# Designing a Minibinder Against a Winged Helix-Turn-Helix Regulator

The target is a winged helix-turn-helix transcriptional regulator from *Herbiconiux aconitum*.

Target sequence: MTDTVLPYTQSNTAELLEACDEGPASGEFVRDLVSKVGDKWSILTLSTLARGSLRFTELQHAIPGISHRMLSVTLQSLVRDGLVERESFGEVPPRVEYSLAPLGETLLGPIRALVVWANEHSADVESTRSSDANRTA

Starting binder, 89 residues: SNGEYVEVYITAEPVEVGEDYTIYKITGELKLGDKEYYFSFLYRLTPETTEEDFLGTALDMAIEYIVEDNDELFDLFVKKVKELYEELQ

Predicted starting complex, target first:
Amino acid sequence: MTDTVLPYTQSNTAELLEACDEGPASGEFVRDLVSKVGDKWSILTLSTLARGSLRFTELQHAIPGISHRMLSVTLQSLVRDGLVERESFGEVPPRVEYSLAPLGETLLGPIRALVVWANEHSADVESTRSSDANRTA
Amino acid sequence: SNGEYVEVYITAEPVEVGEDYTIYKITGELKLGDKEYYFSFLYRLTPETTEEDFLGTALDMAIEYIVEDNDELFDLFVKKVKELYEELQ
Repeated sequence: MTDTVLPYTQSNTAELLEACDEGPASGEFVRDLVSKVGDKWSILTLSTLARGSLRFTELQHAIPGISHRMLSVTLQSLVRDGLVERESFGEVPPRVEYSLAPLGETLLGPIRALVVWANEHSADVESTRSSDANRTA
Repeated sequence: SNGEYVEVYITAEPVEVGEDYTIYKITGELKLGDKEYYFSFLYRLTPETTEEDFLGTALDMAIEYIVEDNDELFDLFVKKVKELYEELQ
């Protein structure tokens, strides 16, 4: 376990890619799941729900720039995969709330790691983009 | 495209009228080519009800049908719900 004294290297990166094929699920399934949780709207939705259950309109307000369409697609996908729970209460009008499922909660650590990396390296990425591209927006 | 046809019908029928509210039976019919989807729900409309709340509820009730890989169906649904809300004002 504590053999992590080695920093990430090219060989460590290659092992991460191969890890998709090492578990009980097919590598294709694992890669699809990784792609899904790496999606912008999925990450933002899961992160927002870490604060508690929310209604559709509350989620939309909390996620800048997300459209009704993209939120609908994202929620349906996350609910289908068991990462988000949808609960409908028998009220008039119906009240529907979305919350993290226990499985979805386990993703918050990996998501935070990605956000931390992005915050730490955003200036480097911005600099590279500026020097490489003076293209029409 | 193959000209996949979309239709959205959303209606409201009052089923209870109170002093500061009306309860409507909202009925939706969505057509996408040969597919048809139906849903209904009761909605308690008050002077405090916003378009945003009304639309959010309608989206929640239709979510499985309106994301069926058809942008036109989704956009038409939203348009029709907003129009219905304005009619009920």

The structures here are computed models, and whether each change strengthens, weakens or preserves binding was also judged by computation, not by experiment.

## Two helices and the loop between them

The first mutant carries two substitutions in the binder: threonine 57 to phenylalanine, in helix 1, and asparagine 70 to proline, in the loop before helix 2. Thr57 rests against the target's Pro94, while Asn70 only grazes the target's Arg69. The pair ranks far worse than the starting design, which stays the current lead. The model no longer settles on a dependable placement for either residue. Phenylalanine is much bulkier than threonine and may not fit here, but the pair can't be untangled.

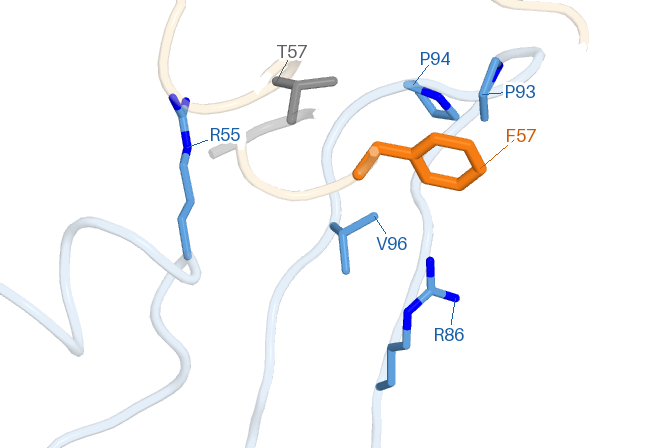
Threonine 57 to phenylalanine in the binder, old side chain gray and new one orange, near the target's Arg86, Pro93 and Pro94 in blue. Each close-up shows one of several predicted models, with close polar atoms joined by dashes; only those that persist from model to model count as bonds in the text.

Next comes a single substitution in helix 2, phenylalanine 74 to tyrosine. Phe74 lies against the target's His68, Arg69 and Ser72. Tyrosine keeps the aromatic ring and adds one hydroxyl group. This mutant ranks worse, and the current lead is unchanged. The predicted placement becomes unreliable, perhaps because the added polar group suits this packed spot poorly.

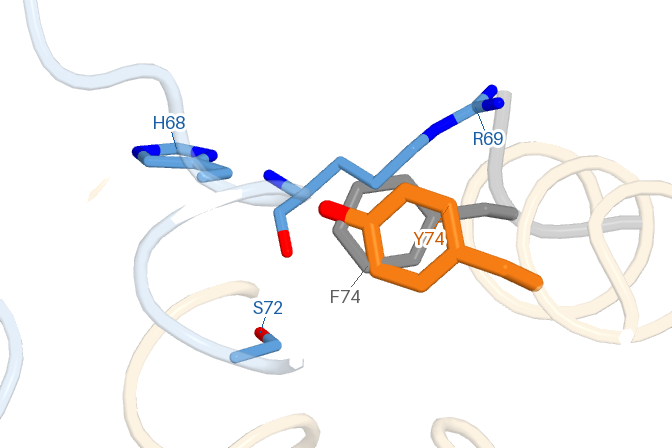
Phenylalanine 74 to tyrosine, beside the target's His68, Arg69 and Ser72.

The third mutant combines valine 67 to glycine, near the end of helix 1, with aspartate 71 to glutamate, in helix 2. Val67 packs against the target's Ser72, Val73 and Gln76, and Asp71 forms a salt bridge with the target's Arg69. Predicted affinity increases, so both substitutions carry forward into a new lead. Gly67 keeps only faint contact, and Glu71 still lies against Arg69 but without the salt bridge. The binder's Asp69, in the loop, now forms one with that arginine instead. Keeping negative charge around Arg69 probably helps, though the model doesn't show which substitution matters more.

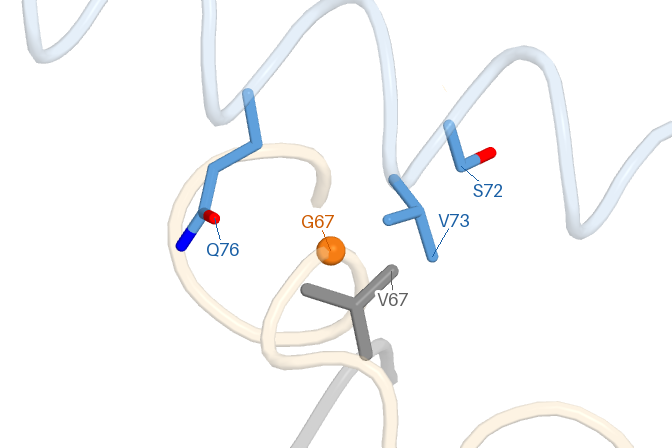
Valine 67 to glycine, facing the target's Ser72, Val73 and Gln76.

Two helix 2 residues change together next: glutamate 71 to alanine and phenylalanine 74 to arginine. Glu71 sits against the target's Arg69, and Phe74 against His68 and Arg69. The mutant is expected to reduce affinity sharply, and the current lead holds. Neither new residue has a trustworthy modelled position. A likely reason is charge: an acid disappears and a positive side chain arrives, both beside a target arginine.

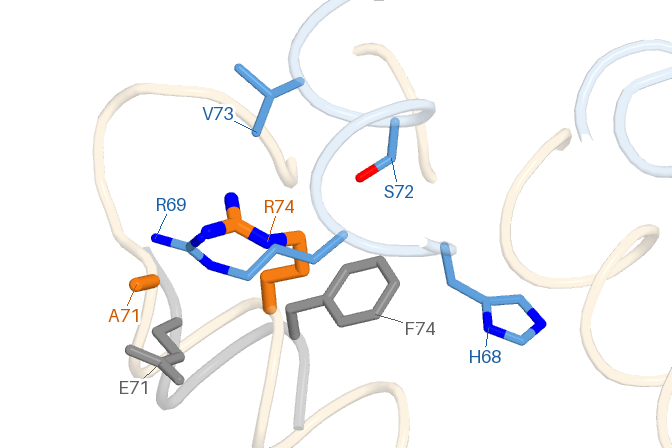
Glutamate 71 to alanine and phenylalanine 74 to arginine, near the target's His68, Arg69, Ser72 and Val73.

Now methionine 61 to leucine, in helix 1, is paired with aspartate 69 to proline, in the loop. Met61 packs on the target's Pro94; Asp69 touches Val73 and holds the salt bridge with the target's Arg69. The pair ranks far worse and is dropped. Leu61 still meets Pro94, and Pro69 still meets Val73, but proline has no charge with which to hold Arg69. That loss may contribute, although Met61 changed too.

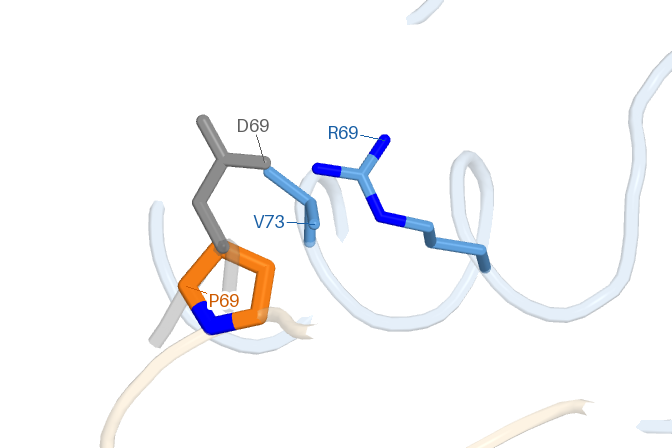
Aspartate 69 to proline, by the target's Arg69 and Val73.

## The strand and the front of helix 1

Leucine 42 to proline, in strand 3, is joined by glutamate 52 to alanine, in helix 1. Leu42 packs on the target's Val92, and Glu52 hydrogen-bonds to the target's His61. Predicted affinity decreases, leaving the current lead in place. Pro42 still reaches Val92, while Ala52 has only a glancing contact with Thr57 of the target. Alanine's side chain can't hydrogen-bond, which may explain part of the drop.

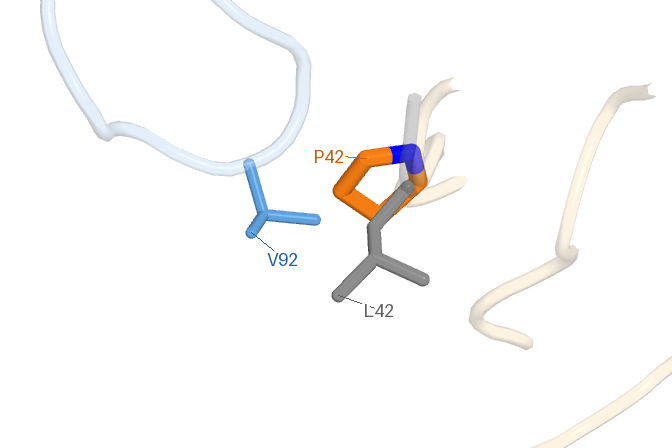
Leucine 42 to proline, against the target's Val92.

Two helix 1 positions change next: threonine 57 to valine and aspartate 60 to serine. Thr57 packs on the target's Pro94. Asp60 packs on Val96, hydrogen-bonds to Tyr98, and uses its backbone to hydrogen-bond to Arg86. This mutant ranks better, and both substitutions join the lead. Val57 now packs on Pro93, while Ser60 keeps the Arg86 and Val96 contacts but loses the bond to Tyr98. Valine is greasier than threonine, which plausibly suits a proline surface, but the two effects remain unseparated.

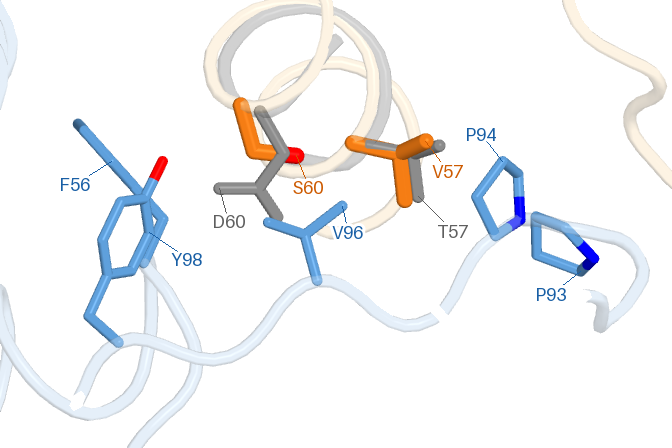
Threonine 57 to valine and aspartate 60 to serine, near the target's Pro93, Pro94, Val96 and Tyr98.

## The middle of helix 1

Serine 60 to glutamine is tried with phenylalanine 74 to valine in helix 2. Ser60 touches Val96 and makes its backbone bond to Arg86; Phe74 packs on His68, Arg69 and Ser72. The result is a large predicted loss, and the lead stands. Gln60 keeps both contacts and adds Phe56 of the target, whereas Val74 retains only Arg69. The smaller, non-aromatic side chain at 74 may cover too little surface, but the longer one at 60 could also be at fault.

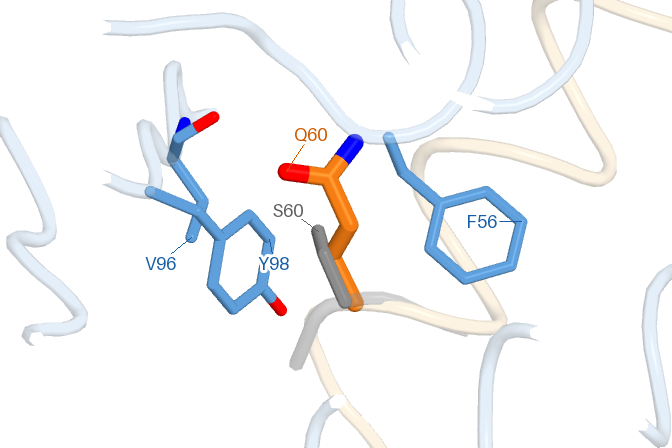
Serine 60 to glutamine, near the target's Phe56, Val96 and Tyr98.

Methionine 61 to leucine returns, this time alone. Met61 packs on the target's Pro94, and leucine is also hydrophobic. Even so, the mutant ranks far worse and isn't kept. Leu61 still touches Pro94, while the neighboring Ile63 loses contact with the target's Leu75 and Tyr98. Leucine's different shape may disturb the packing nearby, but the contacts don't fully account for so large a drop.

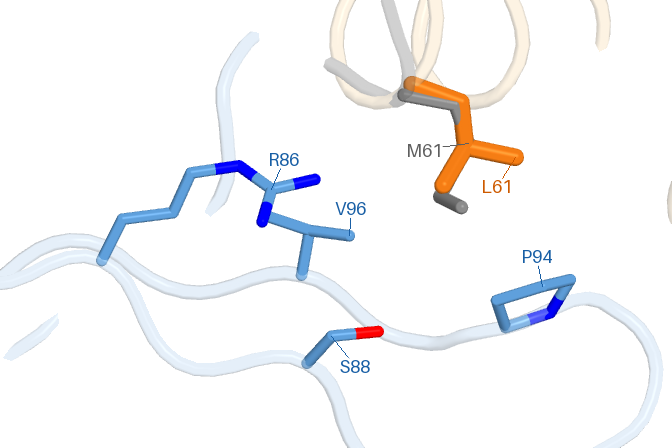
Methionine 61 to leucine, near the target's Pro94 and Val96.

Leucine 59 to asparagine, also alone, swaps a greasy side chain for a polar one. Leu59 sits between the target's Phe56 and His68. The change is expected to reduce affinity greatly, so Leu59 stays. Asn59 keeps Phe56 but gives up His68. A polar amide is probably a poor replacement for leucine against an aromatic ring.

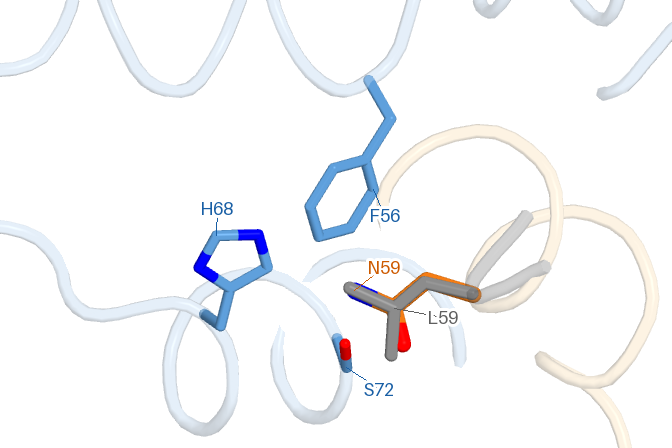
Leucine 59 to asparagine, near the target's Phe56, His68 and Ser72.

## From the N-terminus back to the loop

At the binder's N-terminal end, asparagine 2 to aspartate and glycine 3 to tyrosine change together. Neither original residue has a steady contact with the target. Predicted affinity is essentially unchanged, and the current lead is retained. The new residues don't make steady contact either, which fits the flat result.

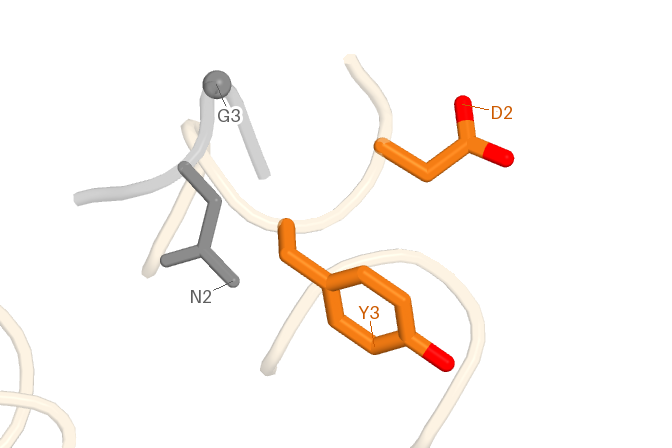
Asparagine 2 to aspartate and glycine 3 to tyrosine, with no target residue close enough to draw.

Tyrosine 43 to arginine, in strand 3, is combined with aspartate 69 to glutamate, in the loop. Tyr43 packs on the target's Pro93, and Asp69 forms its salt bridge with Arg69. The mutant ranks far worse, and neither substitution is adopted. Both residues lose a reliable modelled position. Since glutamate keeps the negative charge, swapping an aromatic ring for a charged chain against proline is the likelier problem, though this pair can't prove it.

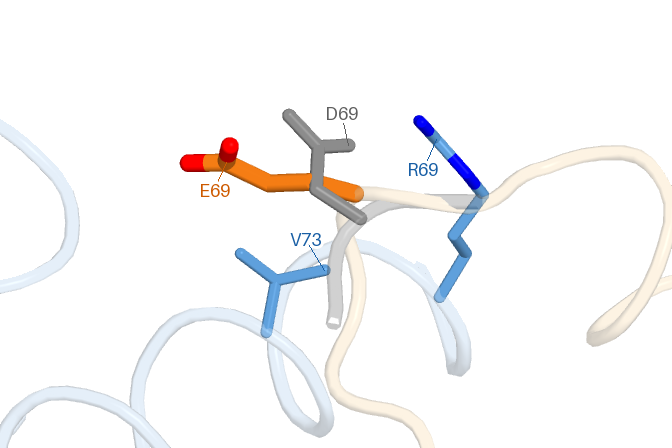
Aspartate 69 to glutamate, near the target's Arg69 and Val73.

One loop residue changes next, glutamate 68 to aspartate. Glu68 comes only loosely near the target's Gln76 and Arg80. The mutant ranks about level with the current lead, which keeps its glutamate. Asp68 hovers near Val73 and Gln76 instead. The charge is the same and the side chain only slightly shorter, so a small effect is unsurprising.

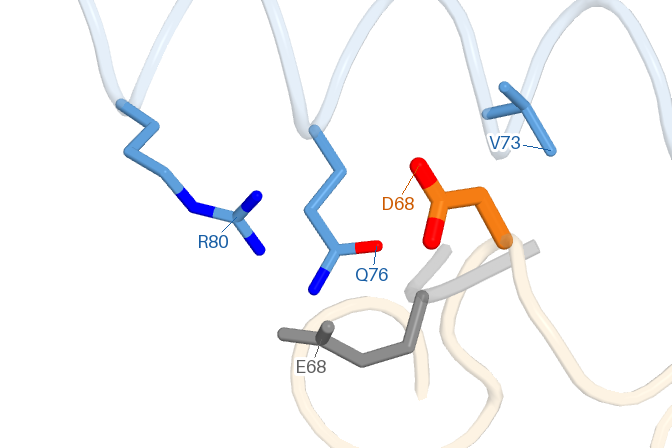
Glutamate 68 to aspartate, near the target's Val73, Gln76 and Arg80.

## Along helix 1

Alanine 58 to phenylalanine puts a large aromatic side chain at a helix 1 position with no steady target contact. It is expected to enhance affinity, and Phe58 enters the lead. The new ring makes no steady contact with the target either, so direct contacts don't explain the gain. It may instead help the binder's own packing.

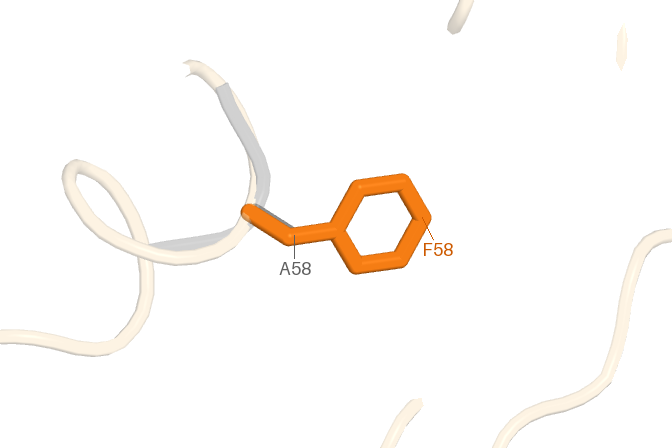
Alanine 58 to phenylalanine, with no target residue close enough to draw.

Leucine 55 to arginine and glycine 67 to asparagine alter both ends of helix 1. Leu55 lightly touches the target's His68, and Gly67 lies loosely by Ser72, Val73 and Gln76. Together they rank worse, and the lead keeps Leu55 and Gly67. Arg55 packs on His68, and Asn67 just reaches Gln76. The binder's Asp69 loses its salt bridge with the target's Arg69, while Asp75 gains one. Adding positive charge close to a target arginine may be unhelpful, but either substitution could be responsible.

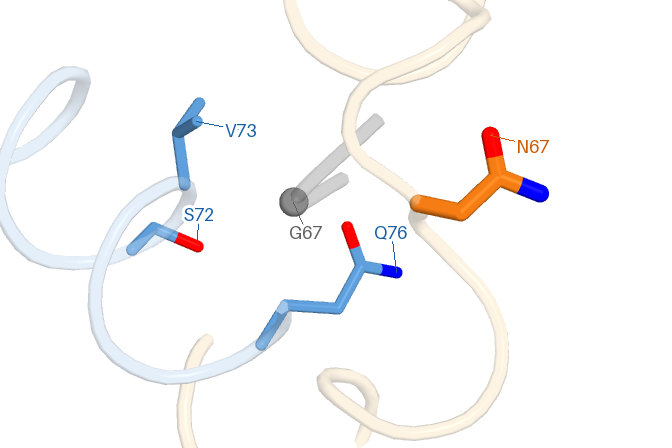
Glycine 67 to asparagine, near the target's Ser72, Val73 and Gln76.

## Loop, helix 2 and strand

Glutamate 68 to isoleucine, in the loop, is paired with phenylalanine 74 to glutamate, in helix 2. In the current lead, Glu68 forms a salt bridge with the target's Arg80, and Phe74 packs on His68 and Arg69. Predicted affinity falls steeply, and the pair is discarded. There are new contacts: Ile68 packs on Val73 and Ser77, and Glu74 hydrogen-bonds to Ser72. Yet the salt bridges from positions 68 and 69 vanish, and losing those charge pairings may outweigh the gains.

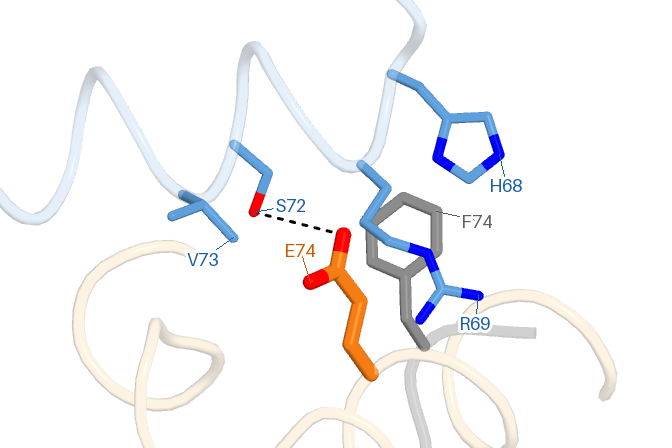
Phenylalanine 74 to glutamate, near the target's His68, Arg69, Ser72 and Val73.

Leucine 42 to alanine, in strand 3, is tested with aspartate 53 to serine, in helix 1. Leu42 packs on the target's Val92; Asp53 has no steady target contact. This mutant ranks worse, so the lead is left as it was. Ala42 still touches Val92, and Ser53 touches nothing steadily. Alanine offers less greasy surface to the valine, a plausible cause, though the pair leaves doubt.

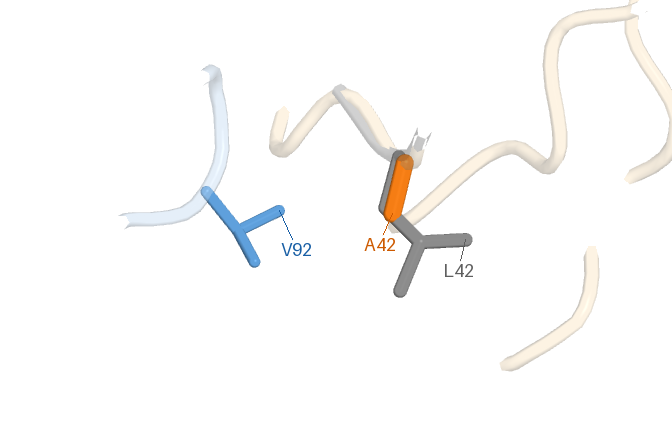
Leucine 42 to alanine, against the target's Val92.

## The best design

The overall best is the lead carrying valine 57, phenylalanine 58, serine 60, glycine 67 and glutamate 71. It ranks far better than the starting design, with a confidently predicted interface.

Best binder: SNGEYVEVYITAEPVEVGEDYTIYKITGELKLGDKEYYFSFLYRLTPETTEEDFLGVFLSMAIEYIGEDNEELFDLFVKKVKELYEELQ

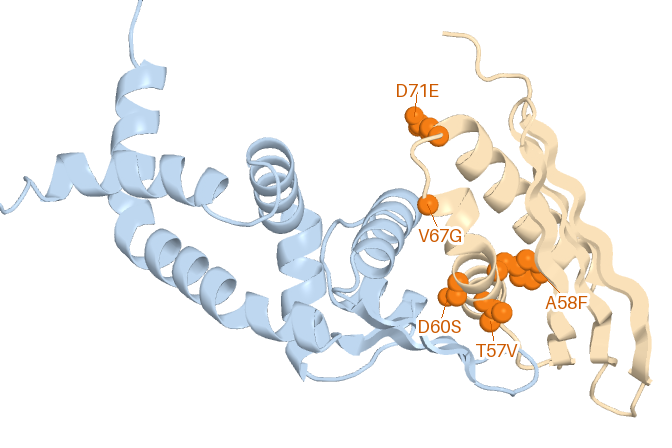
The whole complex, target pale blue and binder pale orange, with the side chains that differ from the start as orange spheres.

## What this target wants from a binder

The predictions favor a greasy core along helices 1 and 2. Leu59, against the target's Phe56 and His68, should stay hydrophobic. Met61, against Pro94, is best left as methionine, since even leucine alone ranks far worse. Phe74, near His68 and Arg69, is best left as phenylalanine: tyrosine alone ranks worse, and arginine, valine and glutamate all fail in pairs.

Around the target's Val92, Pro93 and Pro94, the models favor hydrophobic or aromatic side chains: Leu42 and Tyr43 in the strand, and a modest valine at 57. Support here is softer, because every test at these positions came with a second change.

The target's arginines call for acids. Glu68 pairs with Arg80, where aspartate does about as well, while Asp69 and Glu71 face Arg69. Glu52 offers a hydrogen bond to His61. Removing these acids coincides with worse rankings, again only in pairs.

Small residues at 60 and 67 belong to the best design, though neither was tested alone. Phe58 shows that a position without steady target contact can still matter, while the changes at residues 2 and 3 make little predicted difference. Above all, the predictions advise against polar or charged replacements in the greasy core, and against assuming that a preserved contact means preserved affinity.